The target is a BppU N-terminal domain-containing protein from an uncultured Caudovirales phage.

Target sequence: MAIKSNITIDQGTDYEVTINVRDANTTAISLTGFTGLAQLRKYYTSSRKYDFGVTVSANTGEVTMSMSAANTANIAAGRYVYDCVLISNTNVVSRIVEGIVTINPRVSR

Starting nanobody, numbered sequentially along the chain: QVQLVESGGGLVQPGGSLRLSCAASGFTLDYLAMGWFRQDPGKEREFVAALILRVDHAAYADSVKGRFTISRDNAKNTLYLQMNNPKPEDTAVYYCARPRGFDTVNLNSPDFYWGQGTQVTVSS

Predicted starting complex, target first:
């Protein structure tokens, strides 16, 4: 089961969060050879999508999701759904986190 | 009541093209992944392509990279495999598949819901 984590992004700001990937014994898992991908959408079946940048720190078991201020400025305020997925070099696909993204409207321009 | 129905198979000449369709019912294309596999007689099914639906990412077997494209149409609840420049070695029964697991899948594992298959024959 993916970890459920709701996040808030202020429109027009940089956003970043780091997720620690652990086994059942809370030990950091080597992510050598993994690719990370994450998107948000209004609904899971929506064709319109917005990509997070995802970086994987293989030695530390850390996955960082990010979005630039320019990109967050282009997302209409509101409630969205998202996932982050890891894909191993042996084609194992894991959804590690999911939740709601709330985009708050910018106060200043 | 997961159901997958493949169509679009048939005879194709090398250098031509063919598009396979997989109509899904009993679930929407908001699952983790879907894929295409193929099988020669007397062999195990082999991985061809997968679409990681939640992040819209395609993975391909090396033998089909650059020639085949996986895609979907959420409004039609349908997965596609566009087969360009097919070779005689691509002759097989093609199966659409969806993993049973929601959070994790090994794309090389046979633990999927399967369609009935559609025959593709590439003439020499």
């Amino acid at each position: 089961m993916a970890i459920k984590s709701n996040i808030t992004i202020d429109q027009g700001t940089d956003y970043e969060v780091t997720i620690n990937v652990r086994d059942a014994n809370t030990t950091a898992i080597s992510l050598t050879g993994f690719t990370g991908l994450a998107q948000l959408r209004k609904y899971y079946t929506s064709s319109r999508k917005y990509d997070f940048g995802v970086t994987v720190s293989a030695n530390t078991g850390e996955v960082t999701m990010s979005m630039s201020a320019a990109n967050t400025a282009n997302i209409a305020a509101g409630r969205y759904v998202y996932d982050c997925v890891l894909i191993s070099n042996t084609n194992v696909v894991s959804r590690i986190v999911e939740g709601i993204v709330t985009i708050n409207p910018r106060v200043s321009r | 009541q997961v159901q997958l129905v493949e169509s679009g198979g048939g005879l194709v000449q090398p250098g031509g093209s063919l598009r396979l369709s997989c109509a899904a019912s009993g679930f929407t294309l908001d699952y983790l992944a879907m894929g295409w596999f193929r099988q020669d007689p007397g062999k195990e099914r082999e991985f061809v392509a997968a679409l990681i639906l939640r992040v819209d990412h395609a993975a391909y077997a090396d033998s089909v990279k650059g020639r085949f494209t996986i895609s979907r149409d959420n409004a039609k609840n349908t997965l596609y495999l566009q087969m360009n420049n097919p070779k005689p070695e691509d002759t097989a029964v093609y199966y659409c598949a969806r993993p049973r697991g929601f959070d994790t899948v090994n794309l090389n594992s046979p633990d999927f819901y399967w369609g009935q298959g559609t025959q593709v024959t590439v003439s020499s």

Every structure and binding effect here is computed, not measured.

## Leu32 and Arg54

Does p.Leu32Tyr/p.Arg54Asn improve recognition of the target? No, predicted recognition worsens sharply. In the parent (the best design so far), Leu32 in CDR1 rests against target Val93, and Arg54 in CDR2 forms a salt bridge with target Asp83. The mutant has no reliable pose, leaving the cause unclear.

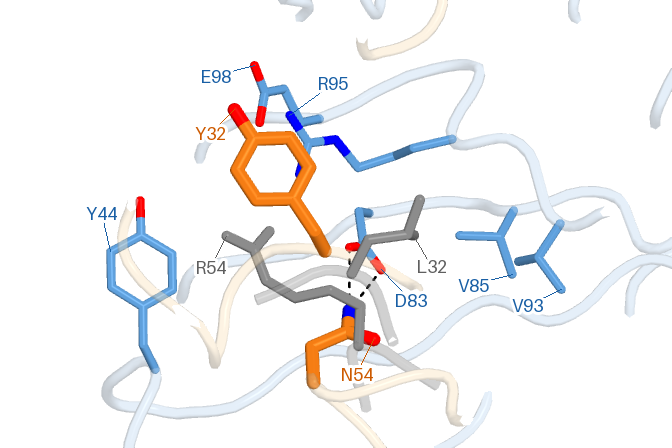
Mutations p.Leu32Tyr/p.Arg54Asn near target Asp83 and Val93, with old side chains gray, new ones orange and target residues blue. Throughout, dashed lines are the polar contacts of just the one model drawn; the discussion ignores those that don't recur across predictions.

## Val55 and Asn106

Would I regret ordering p.Val55Leu/p.Asn106Leu? Probably; modelled binding gets much worse. Binder Val55 nestles against target Leu37, Ala38 and Val85, while Asn106 in CDR3 touches target Val92. No convincing pose emerges, perhaps because the longer leucine crowds the site at 55.

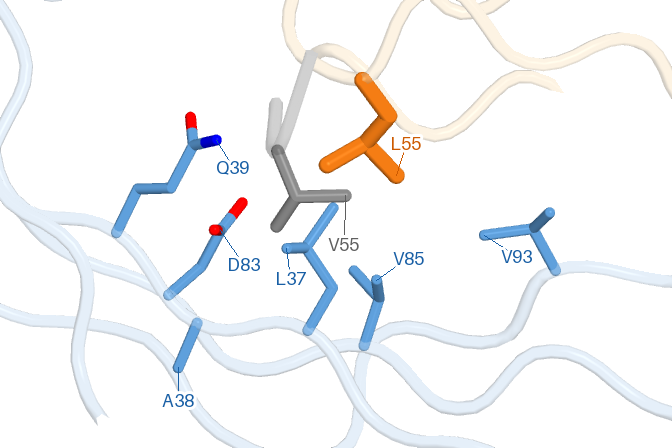
p.Val55Leu beside target Leu37, Ala38 and Val85.

## Asp30, Asp103 and Leu107

What happens when the binder carries p.Asp30Glu/p.Asp103Gly/p.Leu107Val? Predicted binding deteriorates badly, with no dependable pose. The parent's Asp30 touches target Tyr44 and Thr45, Asp103 pairs with target Arg95, and Leu107 covers target Asn91 and Val93. Glycine cannot make that salt bridge and valine has less reach, so either could contribute.

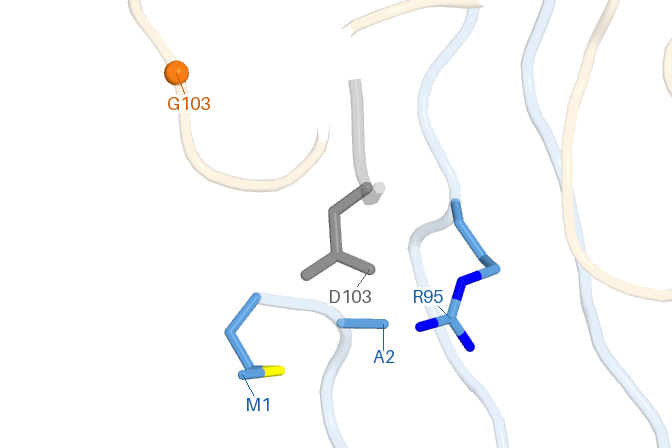
p.Asp103Gly, overlaid on the parent's pose, near target Ala2 and Arg95.

## Arg54 and Phe102

Does p.Arg54Ser/p.Phe102Gly do anything to binding? Yes, it is predicted to strengthen it, and this mutant becomes the parent. Ser54 replaces the salt bridge to target Asp83 with a hydrogen bond and removes a positive charge near target Arg95. Gly102 gives up phenylalanine's contact with Arg95, which binder Leu32 now touches. Less repulsion or less crowding could explain the gain.

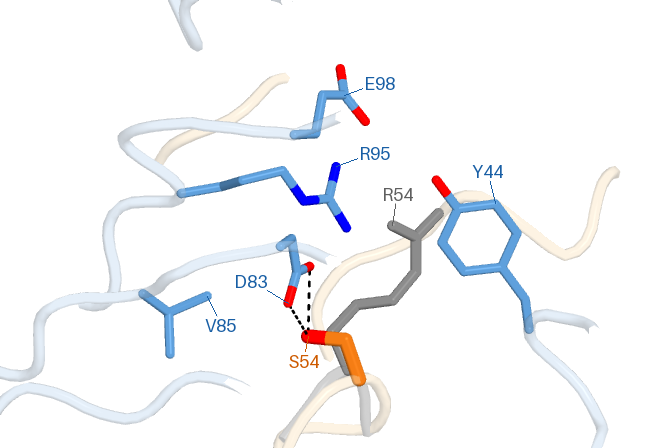
p.Arg54Ser near target Asp83 and Arg95.

## Ser54 and Leu107

Will the target be bound less tightly after p.Ser54Asn/p.Leu107Arg? Yes, far less tightly in the prediction, which finds no trustworthy pose. Asparagine could in principle keep serine's hydrogen bond to target Asp83. I suspect Arg107 more, since it puts a charge where leucine covers the target's hydrophobic Val93.

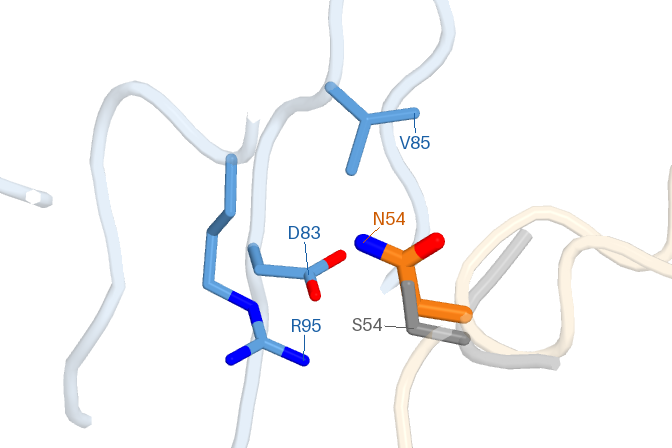
p.Ser54Asn, overlaid on the parent's pose, near target Asp83.

## Leu32, Asp56 and Leu107

Does p.Leu32Arg/p.Asp56Ser/p.Leu107Thr improve recognition? No, computed recognition falls steeply, and the pose is uncertain. Both parental leucines touch target Val93, and both become polar. Arg32 might also repel target Arg95, while Ser56 cannot keep aspartate's salt bridge to target Lys49.

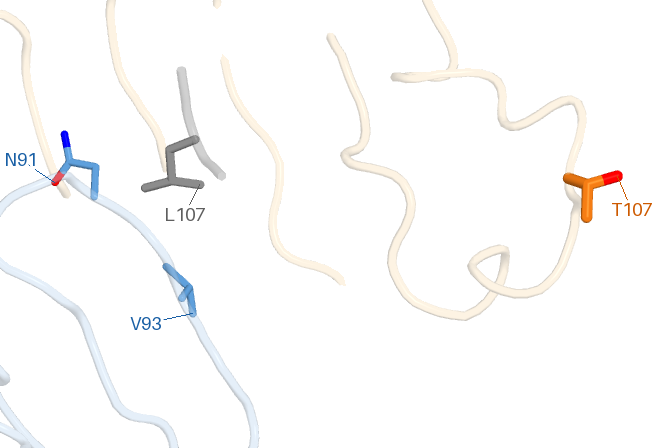
p.Leu107Thr, overlaid on the parent's pose, beside target Asn91 and Val93.

## Ser54, Asp56 and Asp103

Is p.Ser54Asn/p.Asp56Tyr/p.Asp103Asn an order I'd regret? Probably; predicted binding gets worse. Asn54 still hydrogen-bonds to target Asp83, so asparagine here permits a pose. But Tyr56 loses the salt bridge to target Lys49, and Asn103 trades the one to target Arg95 for a hydrogen bond. Those lost charge pairs are plausible culprits.

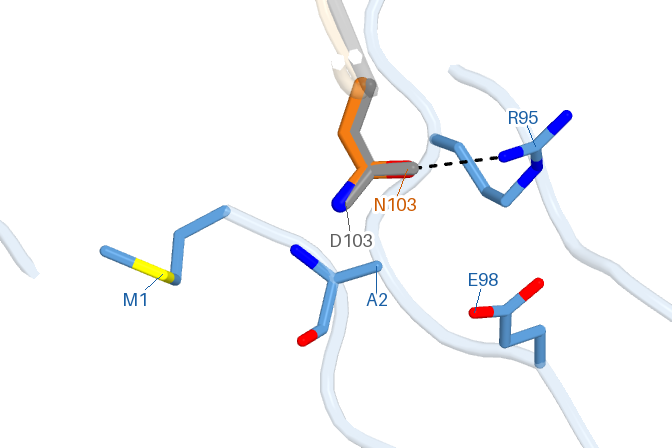
p.Asp103Asn near target Ala2 and Arg95.

## Thr104 and Pro110

How does binding respond to p.Thr104Ile/p.Pro110Gly in CDR3? It is expected to improve, and both mutations carry forward. Ile104 lies against target Ser94, replacing threonine's hydrogen bond with packing, and binder Asn108 gains a hydrogen bond to target Asn91. Position 110 makes no lasting contact either way, though glycine may let the loop settle differently.

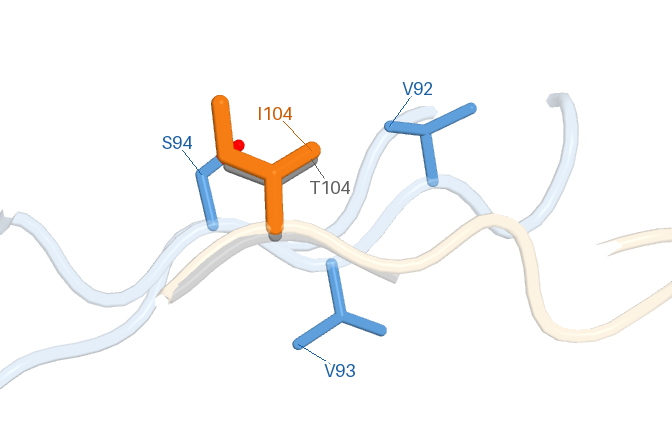
p.Thr104Ile beside target Ser94.

## Ser54 and His57

Does p.Ser54Arg/p.His57Lys affect binding at all? Yes, it greatly weakens modelled binding. Arg54 makes salt bridges with target Asp83 and Glu98 but again sits near target Arg95. Lys57 keeps histidine's contact with target Leu37 and loses the one with Ile87. The new salt bridges apparently cannot offset the repulsion, the poorer packing or both.

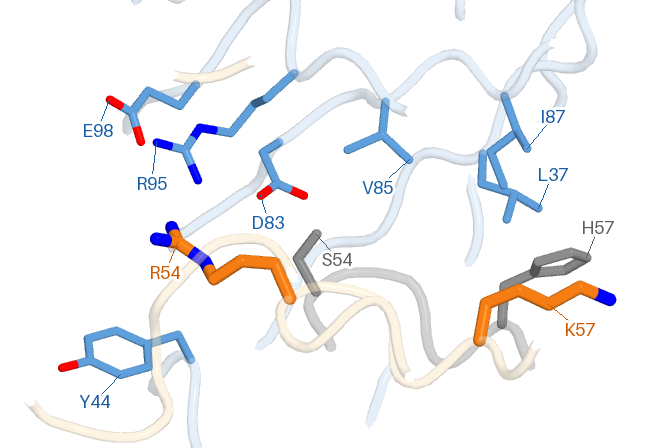
p.Ser54Arg/p.His57Lys near target Leu37, Asp83, Ile87 and Arg95.

## Val55 and Asn106

Does p.Val55Ile/p.Asn106Glu loosen the binder's grip? Yes, the predicted grip is much looser, with no credible pose. Isoleucine adds bulk against target Leu37, Ala38 and Val85, and glutamate brings a charge beside target Val92. Both enlargements of Val55 accompany large losses, hinting at a snug site, but position 106 changes each time too.

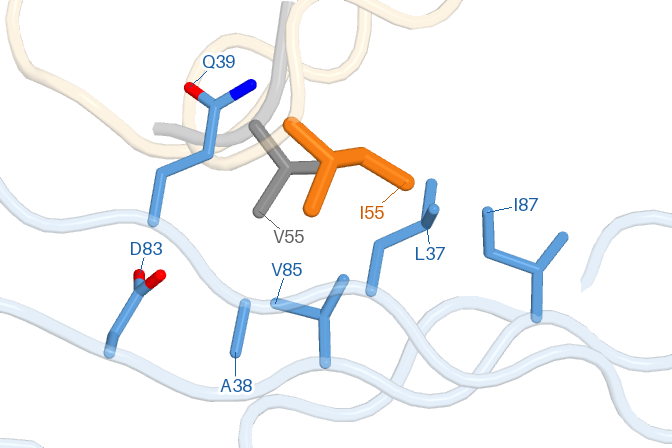
p.Val55Ile, overlaid on the parent's pose, among target Leu37, Ala38 and Val85.

## Leu29, Leu53 and His57

Does p.Leu29Ser/p.Leu53Trp/p.His57Tyr improve recognition? No; predicted recognition is about the same, and the parent stays. Ser29 picks up contact with target Tyr44, while Trp53, like leucine, only grazes target Arg41. Tyr57 preserves histidine's packing and adds a hydrogen bond to target Asn91. Binder Val55 and Asn108 each lose a hydrogen bond, possibly cancelling the gains.

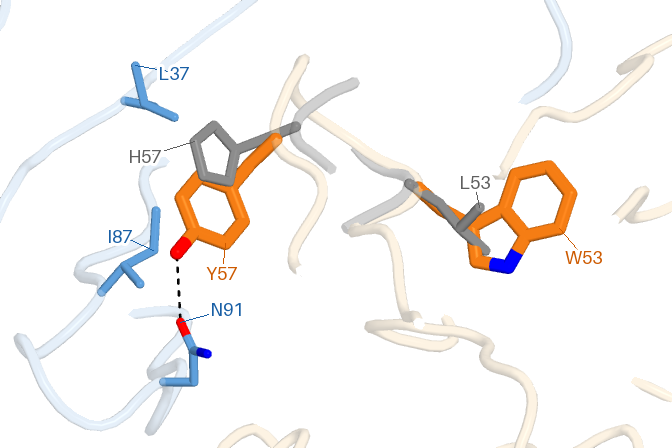
p.Leu53Trp/p.His57Tyr with target Leu37, Ile87 and Asn91.

## Leu29, Pro99 and Asn106

Would I regret ordering p.Leu29Ser/p.Pro99Asp/p.Asn106Val? No, it improves computed binding and becomes the parent. Unlike leucine, Ser29 touches target Tyr44 and makes a backbone hydrogen bond with target Arg95. Binder Leu53 and Ser54 also close in on Tyr44, although Asp30 and Asp56 lose salt bridges. Asp99 makes no steady contact and Val106 merely brushes target Val92, so their roles are unclear.

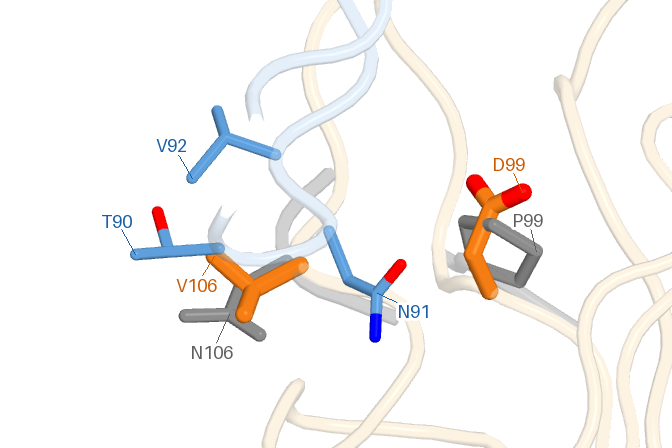
p.Pro99Asp/p.Asn106Val with target Thr90, Asn91 and Val92.

## Phe27, Thr28 and Leu107

What happens to binding with p.Phe27Trp/p.Thr28Ala/p.Leu107Ile? It is predicted to deteriorate. Ile107 keeps leucine's contacts with target Asn91 and Val93. In CDR1, Trp27 and Ala28 lose their light touch on target Tyr44, and binder Leu53 and Ser54 stop packing there too. That looser fit may account for the decline.

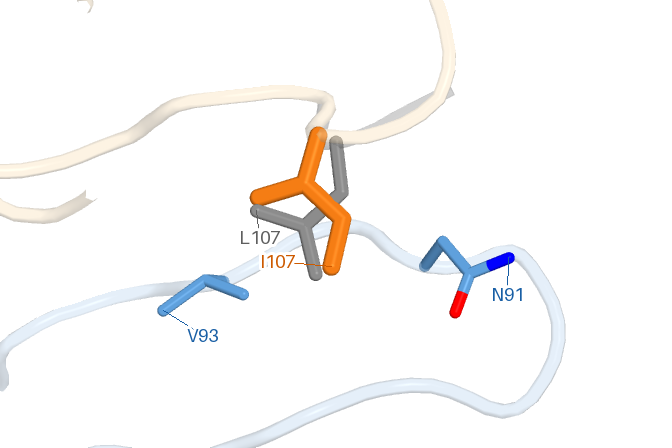
p.Leu107Ile beside target Asn91 and Val93.

## Asp56 and His57

Does p.Asp56Trp/p.His57Asn do anything to binding? Yes, it severely weakens predicted binding, leaving no reliable pose. Binder Asp56 now only skims target Gln39 and Arg41, but tryptophan may be too bulky there. Asparagine probably covers target Leu37 and Ile87 less well than histidine's ring.

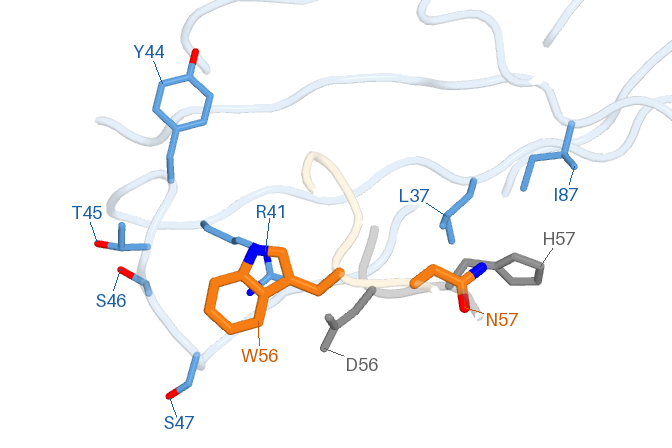
p.Asp56Trp/p.His57Asn near target Leu37, Arg41 and Ile87.

## Gly102 and Asp103

Will the target be held less tightly after p.Gly102Tyr/p.Asp103Leu? Yes, much less tightly in the model, whose pose is uncertain. Leucine cannot reproduce aspartate's salt bridge to target Arg95 or its hydrogen bond to the backbone of target Ala2. Tyr102 also restores bulk beside Arg95, though the starting design accommodates phenylalanine there.

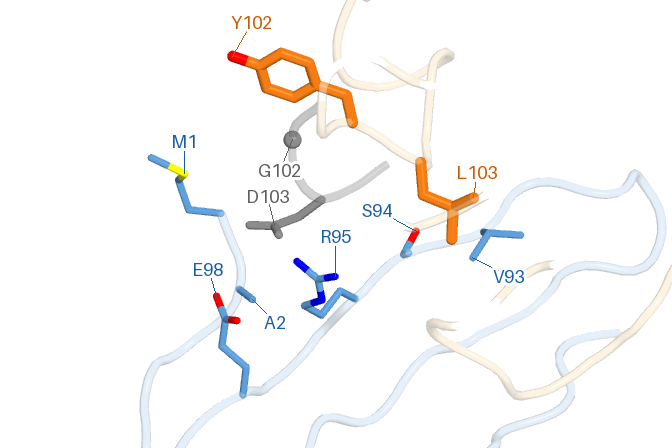
p.Gly102Tyr/p.Asp103Leu, overlaid on the parent's pose, near target Ala2 and Arg95.

## Ser54 and Asp103

Does p.Ser54Arg/p.Asp103Asn improve recognition? No, predicted recognition worsens greatly. Arg54 again forms salt bridges with target Asp83 and Glu98. However, Asn103 loses the salt bridge to target Arg95 and the hydrogen bond to target Ala2, and binder Ser29 loses its bond to Arg95. The interactions around Arg95 seem to matter more than those arginine adds.

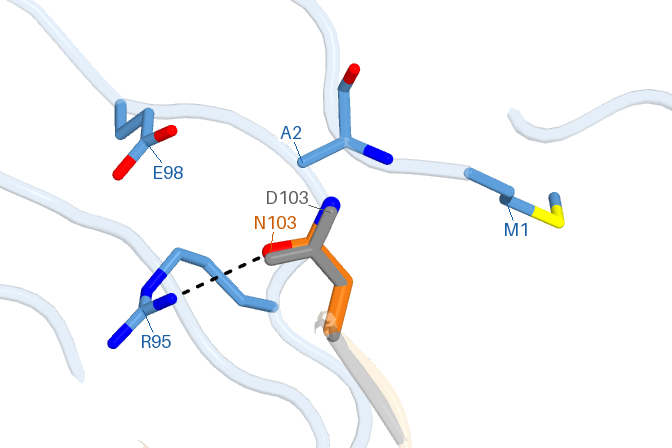
p.Asp103Asn near target Ala2, Arg95 and Glu98.

## What the target wants

The best design carries p.Leu29Ser/p.Arg54Ser/p.Pro99Asp/p.Phe102Gly/p.Thr104Ile/p.Asn106Val/p.Pro110Gly. It is predicted to bind far better than the starting nanobody, with a confidently modelled interface.

Its sequence: QVQLVESGGGLVQPGGSLRLSCAASGFTSDYLAMGWFRQDPGKEREFVAALILSVDHAAYADSVKGRFTISRDNAKNTLYLQMNNPKPEDTAVYYCARDRGGDIVVLNSGDFYWGQGTQVTVSS

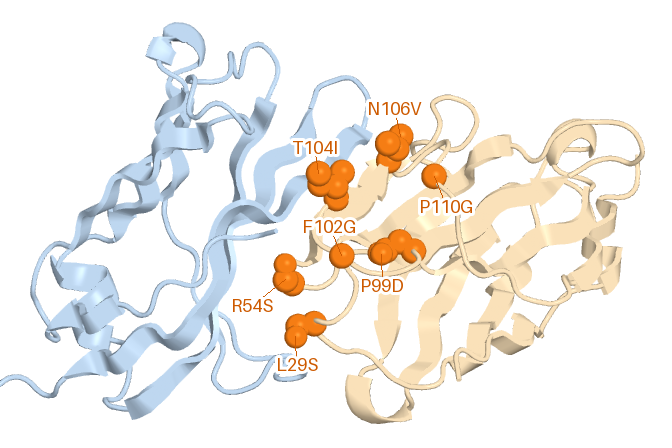
The final complex, with the target pale blue, the binder pale orange and mutated side chains as orange spheres.

Because mutations always arrive in groups, preferences at single positions are inferences. In CDR3, the predictions favor backbone hydrogen bonds from binder residues 103, 105 and 107 to the target strand bearing Arg95, Val93 and Asn91. They favor aspartate at 103 to pair with Arg95, isoleucine at 104 against Ser94, and Val105 and Leu107 over Val93, with little bulk at 102.

In CDR2, they favor a small hydrogen-bonding residue at 54 facing target Asp83, valine at 55 against target Leu37, Ala38 and Val85, and a ring such as histidine or tyrosine at 57 over target Leu37 and Ile87. In CDR1, they favor Ser29 near target Tyr44 and Leu32 against target Arg95.

The predictions argue against removing the charge at binder position 103, restoring arginine at 54, enlarging 55, putting bulky aromatics at 56, or making 32 or 107 polar.